Interviewer: What chemical problem does this site pose?

Designer: The target is an ABM domain-containing protein from Planctomycetia. Its site mixes unlike surfaces: a helix offering Y71, A72 and R76, two prolines at P80 and P81, and a strand from E84 to E89 that alternates acidic residues with greasy or polar ones. A binder must cover the greasy parts without stranding the charges. Everything here, structures and outcomes alike, is computed by a structure prediction model, and no experiment has tested it.

Interviewer: What are the starting sequences?

Designer: The binder is a nanobody, and both chains are numbered sequentially from their first residue.
Target sequence: MICLAVTFVIKPASEDRAADCFRRLMEHSQSEPGCRMYLFHRCPTDPRKFFVYEQYDDEDALQAHNNSAHYAHYVRQELPPLVESVDLEKYVPL
Starting nanobody: EVQLVESGGGLVQAGGSLRLSCAASGSISKIIYVGWYRQAPGKQRVVVASISNDGSTYYSNSVKGRFTISRDNAKNTVYLQMNSLKPEDTAVYYCWLLASGGKAYWGQGTQVTVSS

Predicted complex (target, then binder):
């Protein structure tokens, strides 16, 4: 099992547009057969900060996510103009 | 401070080829993701191609089979080989880089003009 903890900082004035992208991305990702968890969060004290926790069965499941149409549309196309930074950390379960 | 410098743009006739380069200057520990984007006059900036740390590539439908993205990690450089160019490929081309440590960087852009 592969776990990803991803924190996004969004450019000022782009937060609501980014939230809509994240919501749509979450909805599609949760439908992937190999995706066990995909939950976006918004920081209650910083409107520009978002966090997603992701779990995949294996590397093939993660590759299927990265090659998906919704990943291309939201992560590769829509989000980069809105993003100030992304911090990604990879984990395995205890 | 990281700076991205695109090069290799110019004027070319339809059917021709260009190779764009995106070189990162400054201290970069590791490139996680690089994308090439383009912006035609009056239009939004759109993704053209990208390559991730694991070597996975993406191409938009408009460029599949004509463009090839590649990277040279030793030089901190990413390339876009552009073949069979069409007038509709005319745009300013930008690279976007996500570095280890989380910062995202845009280049300043390089003009590609394809004449009929």
């Amino acid at each position: 099992m592969i776990c990803l903890a991803v924190t996004f900082v969004i450019k000022p004035a782009s937060e609501d547009r980014a939230a809509d992208c994240f919501r749509r991305l979450m909805e599609h990702s949760q439908s992937e057969p190999g995706c066990r968890m995909y939950l976006f969060h918004r920081c209650p004290t910083d409107p520009r900060k978002f966090f997603v926790y992701e779990q995949y069965d294996d590397e093939d499941a993660l590759q299927a996510h990265n090659n998906s149409a919704h990943y291309a549309h939201y992560v590769r196309q829509e989000l980069p103009p809105l993003v100030e930074s992304v911090d990604l950390e990879k984990y395995v379960p205890l | 401070e990281v700076q991205l410098v695109e090069s290799g743009g110019g004027l070319v006739q339809a059917g021709g080829s260009l190779r764009l380069s995106c070189a990162a200057s400054g201290s970069i520990s590791k490139i996680i993701y690089v994308g090439w984007y383009r912006q035609a006059p009056g239009k939004q900036r759109v993704v053209v191609a990208s390559i991730s740390n694991d070597g996975s590539t993406y191409y938009s439908n408009s460029v599949k089979g004509r463009f090839t993205i590649s990277r040279d990690n030793a030089k901190n450089t990413v390339y876009l080989q552009m073949n069979s160019l069409k007038p509709e490929d005319t745009a300013v081309y930008y690279c976007w880089l996500l570095a280890s440590g989380g910062k995202a960087y845009w280049g300043q852009g390089t003009q590609v003009t394809v004449s009929s």

Interviewer: How does the starting nanobody sit there?

Designer: In the model, its Y33 in CDR1 and Y58 in CDR2 lie against the target's R76, and Y58 also covers A72. S50 hydrogen-bonds to R76. In CDR3, W96 rests on P80 and L98 on V86, while the backbones of G102 and A104 pair with those of V86 and E84. Framework residues Y37, R45, V46, V47 and W106 cover the stretch from R76 to P81. This is the first reference.

Interviewer: The first candidate carries K103Y+A104R, both in CDR3 beside the target's strand. What happens?

Designer: It is far less likely to bind, by the model, so the reference stays. Before, K103 only grazes the target's E84 and S85, while A104 pairs with E84 through its backbone. Afterwards the model settles on no reliable placement, so there are no new contacts to read. Two bulky side chains may crowd this close pairing, but the pair doesn't show which one matters.

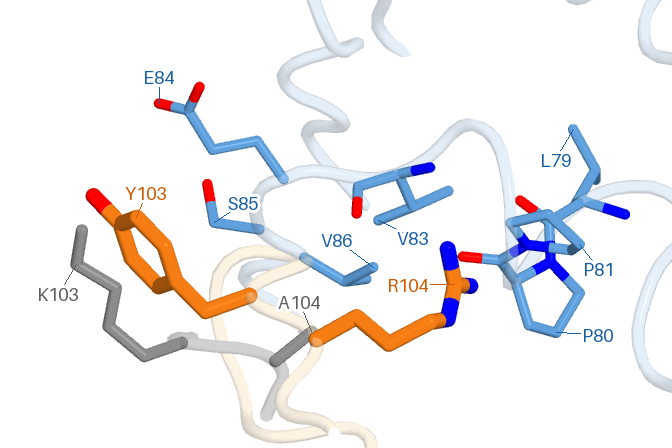
K103Y+A104R laid onto the earlier design's pose, near the target's E84, S85 and V86; old side chains are gray, new ones orange and target residues blue. The close-ups each come from a single predicted structure, whose polar contacts are dashed; the description keeps to bonds found in a majority of the models.

Interviewer: Next is Y58P+W96P, one substitution in CDR2 and one in CDR3. How does it fare?

Designer: Far less likely to bind, by the model; the reference is unchanged. Y58 covers the target's A72 and R76, and W96 covers P80. Both aromatic side chains give way to small proline, and no dependable pose comes back. Losing that much aromatic surface is a likely reason, though the two losses can't be separated.

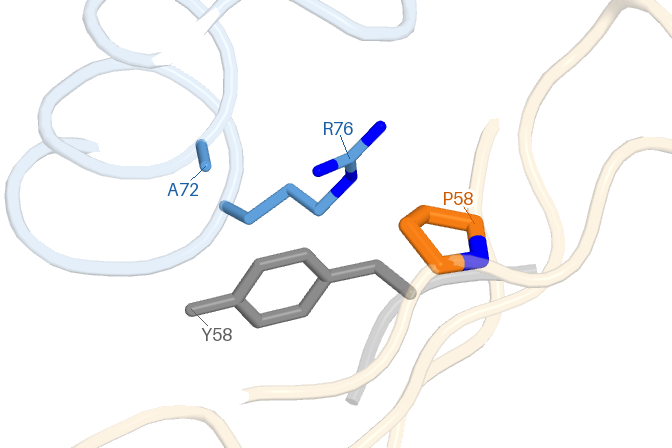
Y58P beside the target's A72 and R76.

Interviewer: Then Y33F+Y58N, which touches both tyrosines near R76. Does the model accept it?

Designer: No, this candidate is far less likely to bind, by the model, and the reference stands. Y33 lies on the target's R76, and Y58 on both A72 and R76. Y33F keeps the ring and drops only the hydroxyl, whereas Y58N removes a ring altogether. That makes Y58N the likelier culprit, but it remains a guess, since the interface is again not reliably placed.

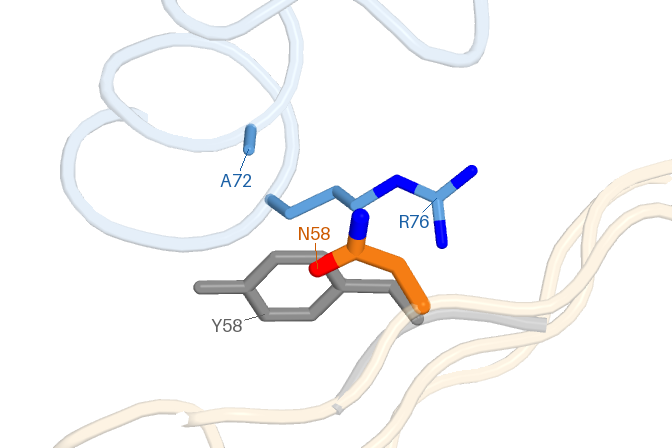
Y58N beside the target's A72 and R76.

Interviewer: What about a single substitution, S100N, near the tip of CDR3?

Designer: By the model it is more likely to bind, and it becomes the reference. The contacts don't explain why: neither S100 nor N100 has a lasting contact with the target here. Asparagine is larger than serine and still polar, but that alone is no explanation.

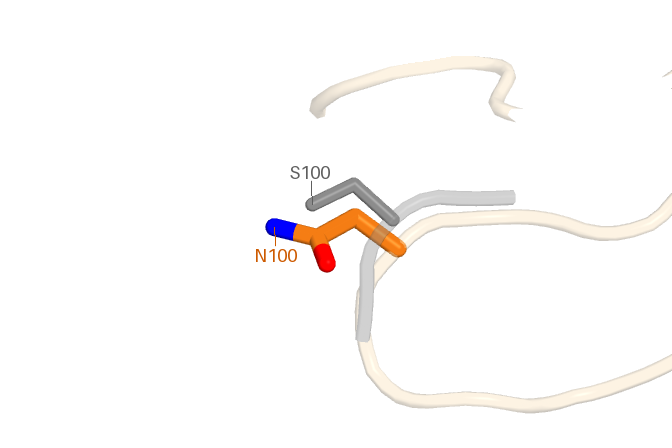
S100N in CDR3, with no target residue close enough to be drawn.

Interviewer: On that reference, the next candidate is Y58L+G102F. Leucine is greasy too, so can it stand in for tyrosine?

Designer: The pair is far less likely to bind, by the model, and isn't carried forward. Y58 had its ring over the target's A72 and R76, and G102 paired backbone to backbone with V86. With both changed, the model offers no trustworthy pose. Leucine lacks the aromatic ring, and phenylalanine puts bulk where glycine had none; either could be to blame.

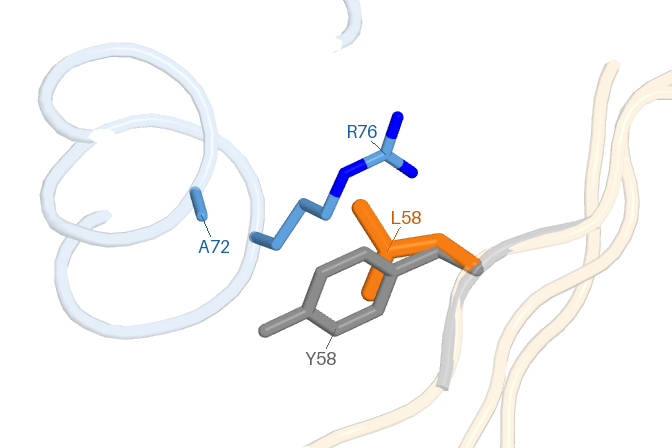
Y58L laid onto the earlier design's pose, beside the target's A72 and R76.

Interviewer: Now G102L+K103Q, neighbors in CDR3 along the target's strand?

Designer: It is about as likely to bind as the reference, by the model, so the reference is kept. G102 loses its backbone pairing with the target's V86, and L102 makes only light contact with E84, S85 and V86. Q103 grazes E84 and S85 much as K103 did. Meanwhile N100 comes to rest on L88, which may offset the lost pairing.

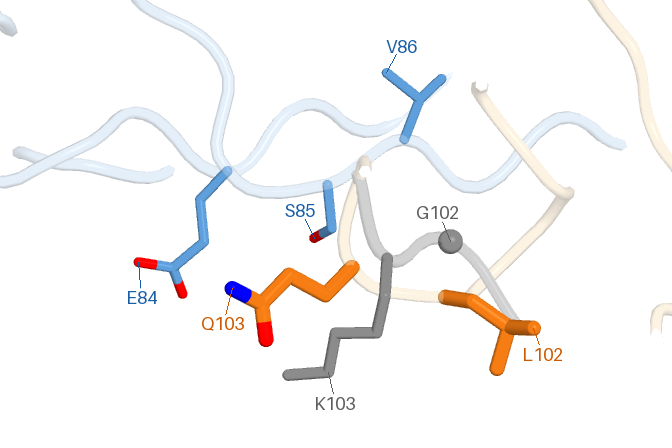
G102L+K103Q beside the target's E84, S85 and V86.

Interviewer: And A99M+G102T, again in CDR3?

Designer: This one is more likely to bind, by the model, and becomes the reference. A99 had no lasting contact, while M99 now lightly touches the target's V86. T102 gives up glycine's backbone pairing with V86 for light contact with E84, S85 and V86. Methionine's longer greasy side chain suits a valine, which may help, but the two substitutions arrive together and neither earns the credit alone.

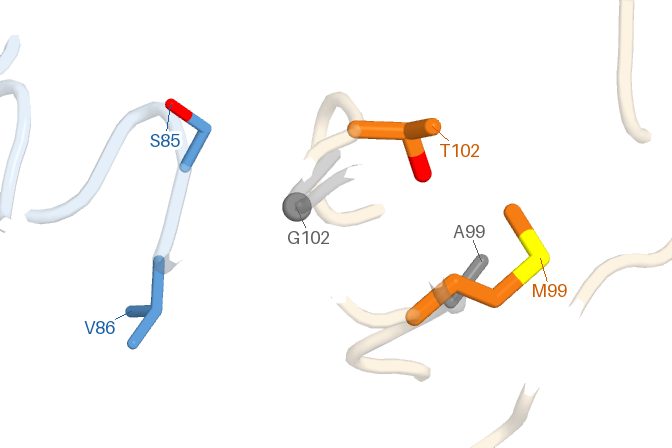
A99M+G102T beside the target's S85 and V86.

Interviewer: K103L+A104H returns to the positions of the first candidate with different side chains. What does the model say?

Designer: Far less likely to bind, so the reference holds. K103 was only skimming the target's E84 and S85, and A104 was paired with E84 through its backbone. The new pair yields no dependable placement. K103L removes a positive charge near an acid, and A104H adds bulk at a tight spot; both are plausible costs, and neither is isolated.

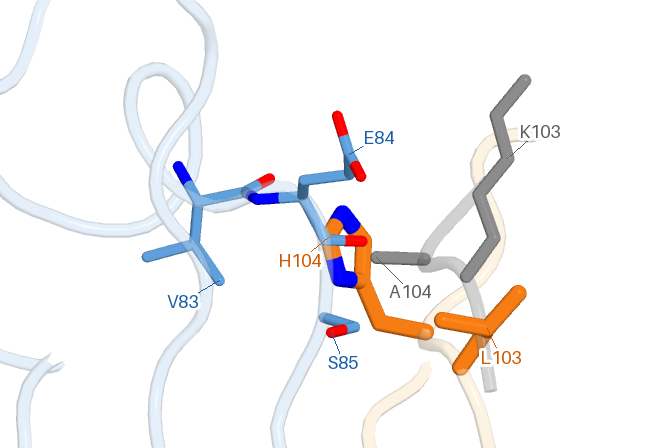
K103L+A104H beside the target's V83, E84 and S85.

Interviewer: T102S is a small trim in CDR3, from threonine to serine. Does it matter?

Designer: Hardly: the candidate is as likely to bind as the reference, by the model, and the reference stays. Both side chains lightly touch the same target residues, E84, S85 and V86. Serine keeps the hydroxyl and loses only a methyl group, so a similar result is unsurprising.

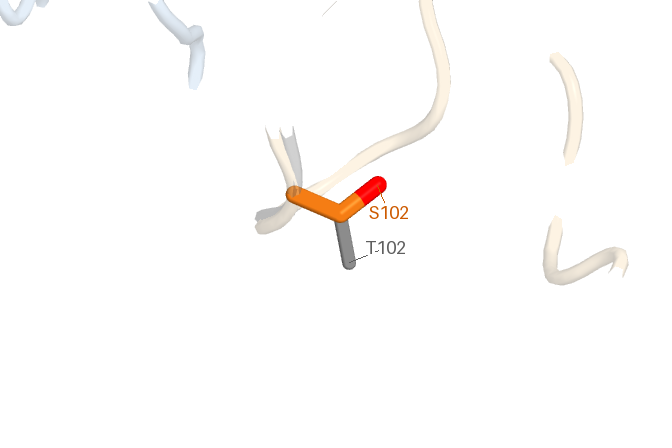
T102S in CDR3, with no target residue close enough to be drawn.

Interviewer: Next, Y33F+G101K. Y33F has appeared before with another partner; G101K puts a lysine near the tip of CDR3. What is the outcome?

Designer: More likely to bind, by the model, and it takes over as the reference. K101 keeps the backbone pairing that G101 had with the target's V86, and adds salt bridges to D87 and E89. F33 now lies on Y71 and R76, where Y33 only brushed R76. Nearby, I32 meets L88, and S52 reaches Y71 and hydrogen-bonds to R76, while V46 lets go of Q77. A positive charge between two acids is a natural fit, though Y33F shares any credit.

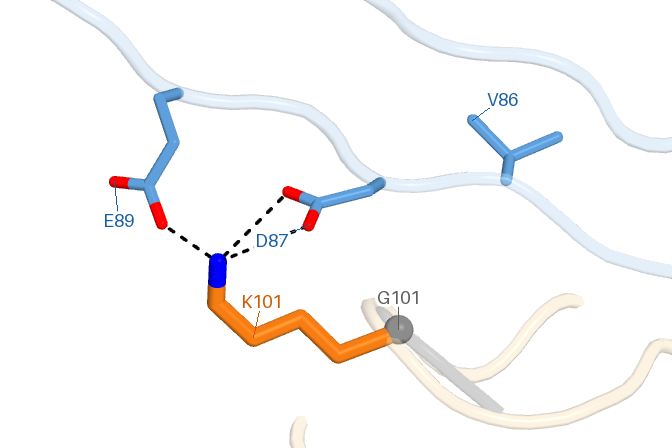
G101K beside the target's V86, D87 and E89.

Interviewer: Y58V+A104Y combines a smaller side chain in CDR2 with a larger one in CDR3. How does that go?

Designer: It is far less likely to bind, by the model, and the reference remains. Y104 keeps the backbone pairing with the target's E84 and even gains P80, V83 and V86. V58 holds on to R76 and reaches Q77, but leaves A72. Elsewhere, I32 loses L88, and R45 and V47 lose their backbone hydrogen bonds to Q77. The added bulk at 104 may disturb the wider fit, so new local contacts don't guarantee a better candidate.

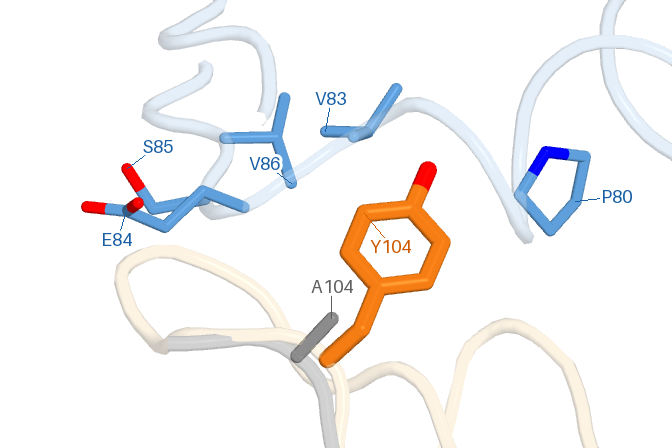
A104Y beside the target's P80, V83, E84 and V86.

Interviewer: Then I32A+S52T, in CDR1 and CDR2?

Designer: Far less likely to bind, by the model; the reference is kept. I32 covered the target's L88, and A32 is too short to keep a lasting contact. T52 still touches Y71 but loses serine's hydrogen bond to R76. F33 also leaves Y71, and D54 leaves N66. Lost greasy surface at 32 is one likely cost, but the substitutions are not separated.

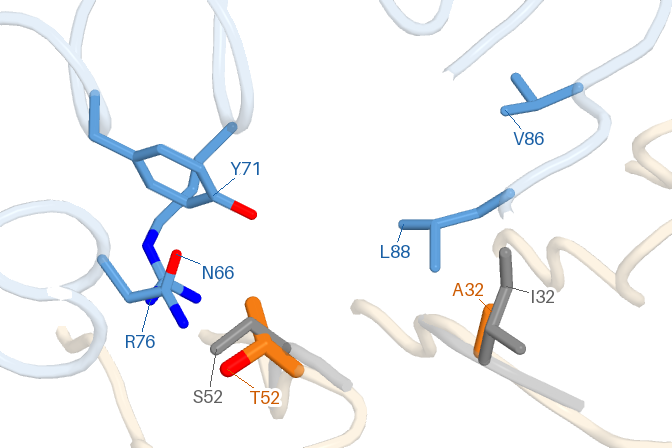
I32A+S52T beside the target's Y71, R76 and L88.

Interviewer: F33M+N100L changes two positions that earlier candidates altered. Is greasier better?

Designer: Not here: the pair is far less likely to bind, by the model, and the reference stands. N100 had been touching the target's L88 and hydrogen-bonding to its backbone; L100 only skims D87 and L88. M33 keeps R76 but trades Y71 for V75. I32 loses L88, and K101 loses its salt bridge with D87. Leucine's side chain can't hydrogen-bond, which may explain part of the drop.

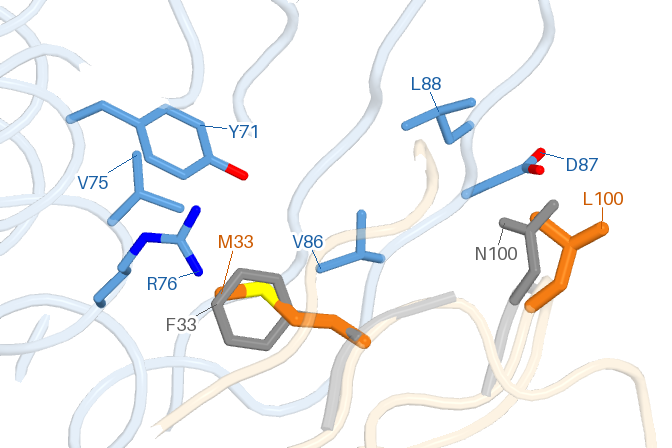
F33M+N100L beside the target's Y71, R76 and L88.

Interviewer: S50G+T102A strips two side chains down. What follows?

Designer: Its likelihood of binding is about unchanged, by the model, and the reference stays. G50 loses the hydrogen bond that S50 made to the target's R76, while A102 still lightly touches E84, S85 and V86. V46 regains Q77, but I32 loses L88, and F33 and S52 both lose Y71. The contacts don't explain why so many losses cost so little.

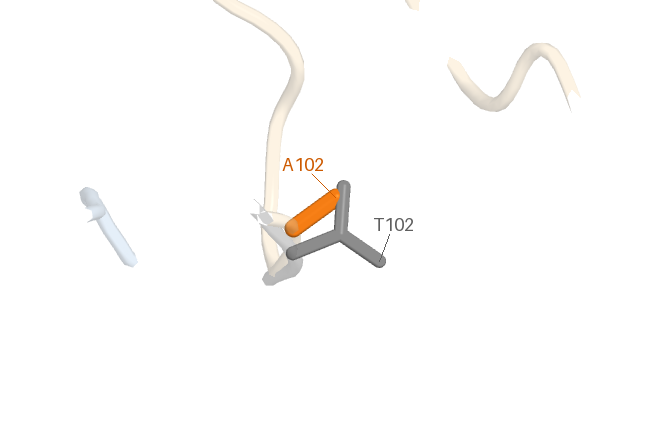
T102A in CDR3, with no target residue close enough to be drawn.

Interviewer: S56D stands alone, placing an acid in CDR2 near the target's R76. Does the charge help?

Designer: The candidate is less likely to bind, by the model, so the reference holds. S56 lightly touched the target's Q63, N66, N67 and R76; D56 touches only Q63. F33 also leaves R76, S52 leaves Y71, and I32 swaps L88 for V86. Opposite charges should attract, yet no contact forms between D56 and R76, so the expected benefit never appears.

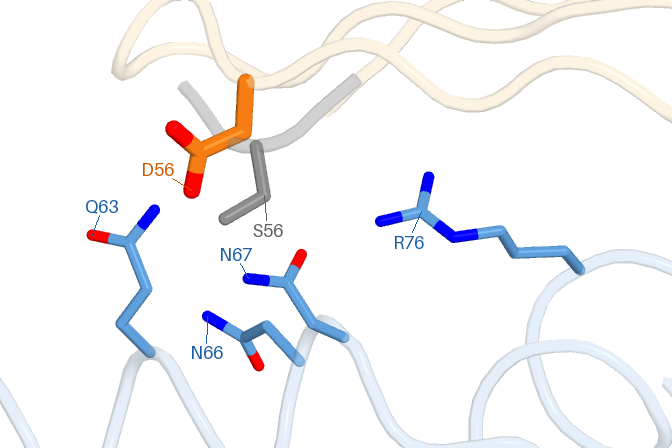
S56D beside the target's Q63, N66, N67 and R76.

Interviewer: And S50Y+K103R, which adds a ring in CDR2 and swaps one positive side chain for another in CDR3?

Designer: Far less likely to bind, by the model, and the reference stays as it was. Y50 lies on the target's R76 but loses serine's hydrogen bond to it. R103 grazes E84 and S85 just as K103 did. Y37 gains R76 and V46 gains Q77, while I32 leaves L88, and F33 and S52 leave Y71. Since R103 keeps the charge, the bulk of Y50 is the likelier problem, though that is not isolated.

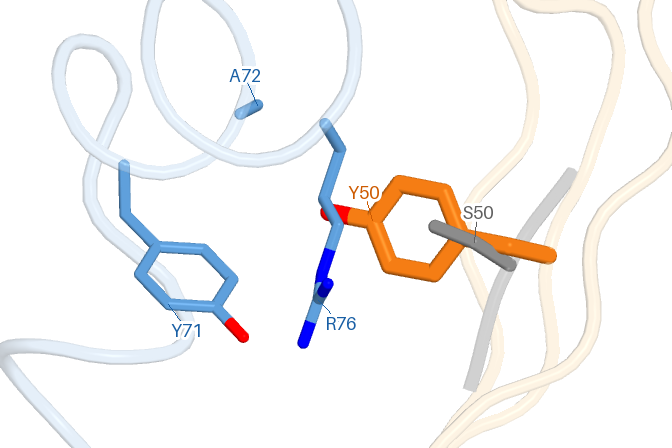
S50Y beside the target's Y71, A72 and R76.

Interviewer: Which candidate finishes as the overall best?

Designer: The one with Y33F+G101K, built on S100N and A99M+G102T. By the model, it is far more likely to bind than the starting nanobody.
Final nanobody: EVQLVESGGGLVQAGGSLRLSCAASGSISKIIFVGWYRQAPGKQRVVVASISNDGSTYYSNSVKGRFTISRDNAKNTVYLQMNSLKPEDTAVYYCWLLMNKTKAYWGQGTQVTVSS

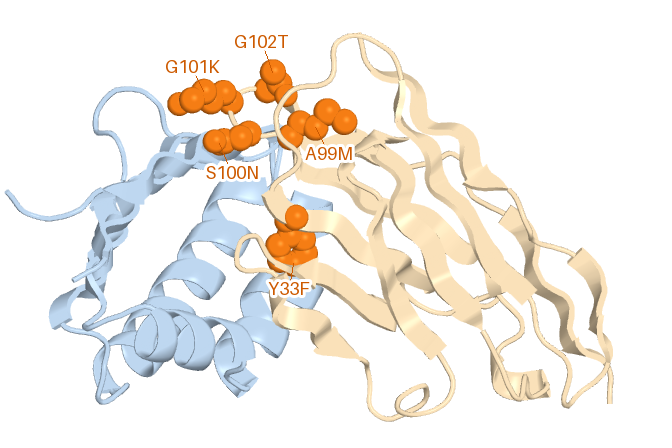
The whole final complex, with the target pale blue, the nanobody pale orange, and the side chains that differ from the start shown as orange spheres.

Interviewer: So what does this target want from a binder?

Designer: The predictions favor an aromatic ring at binder position 58, over the target's A72 and R76: proline, asparagine, leucine and valine all do far worse there, though always alongside another substitution. They favor keeping W96 on P80, with the same caution. At 104 they favor small alanine, whose backbone pairs with E84; arginine, histidine and tyrosine all sit in failing pairs.

Around the target's acids, lysine at 101 suits D87 and E89, and asparagine at 100 is favored over serine, the one gain seen in isolation. Phenylalanine at 33 and isoleucine at 32 look worth keeping against Y71, R76 and L88, but their evidence comes from pairs. Position 102 is forgiving: threonine, serine and alanine score alike in the predictions.

What to avoid is bulk at 104, probably bulk at 50, and an acid at 56, where proximity to R76 brings no predicted benefit.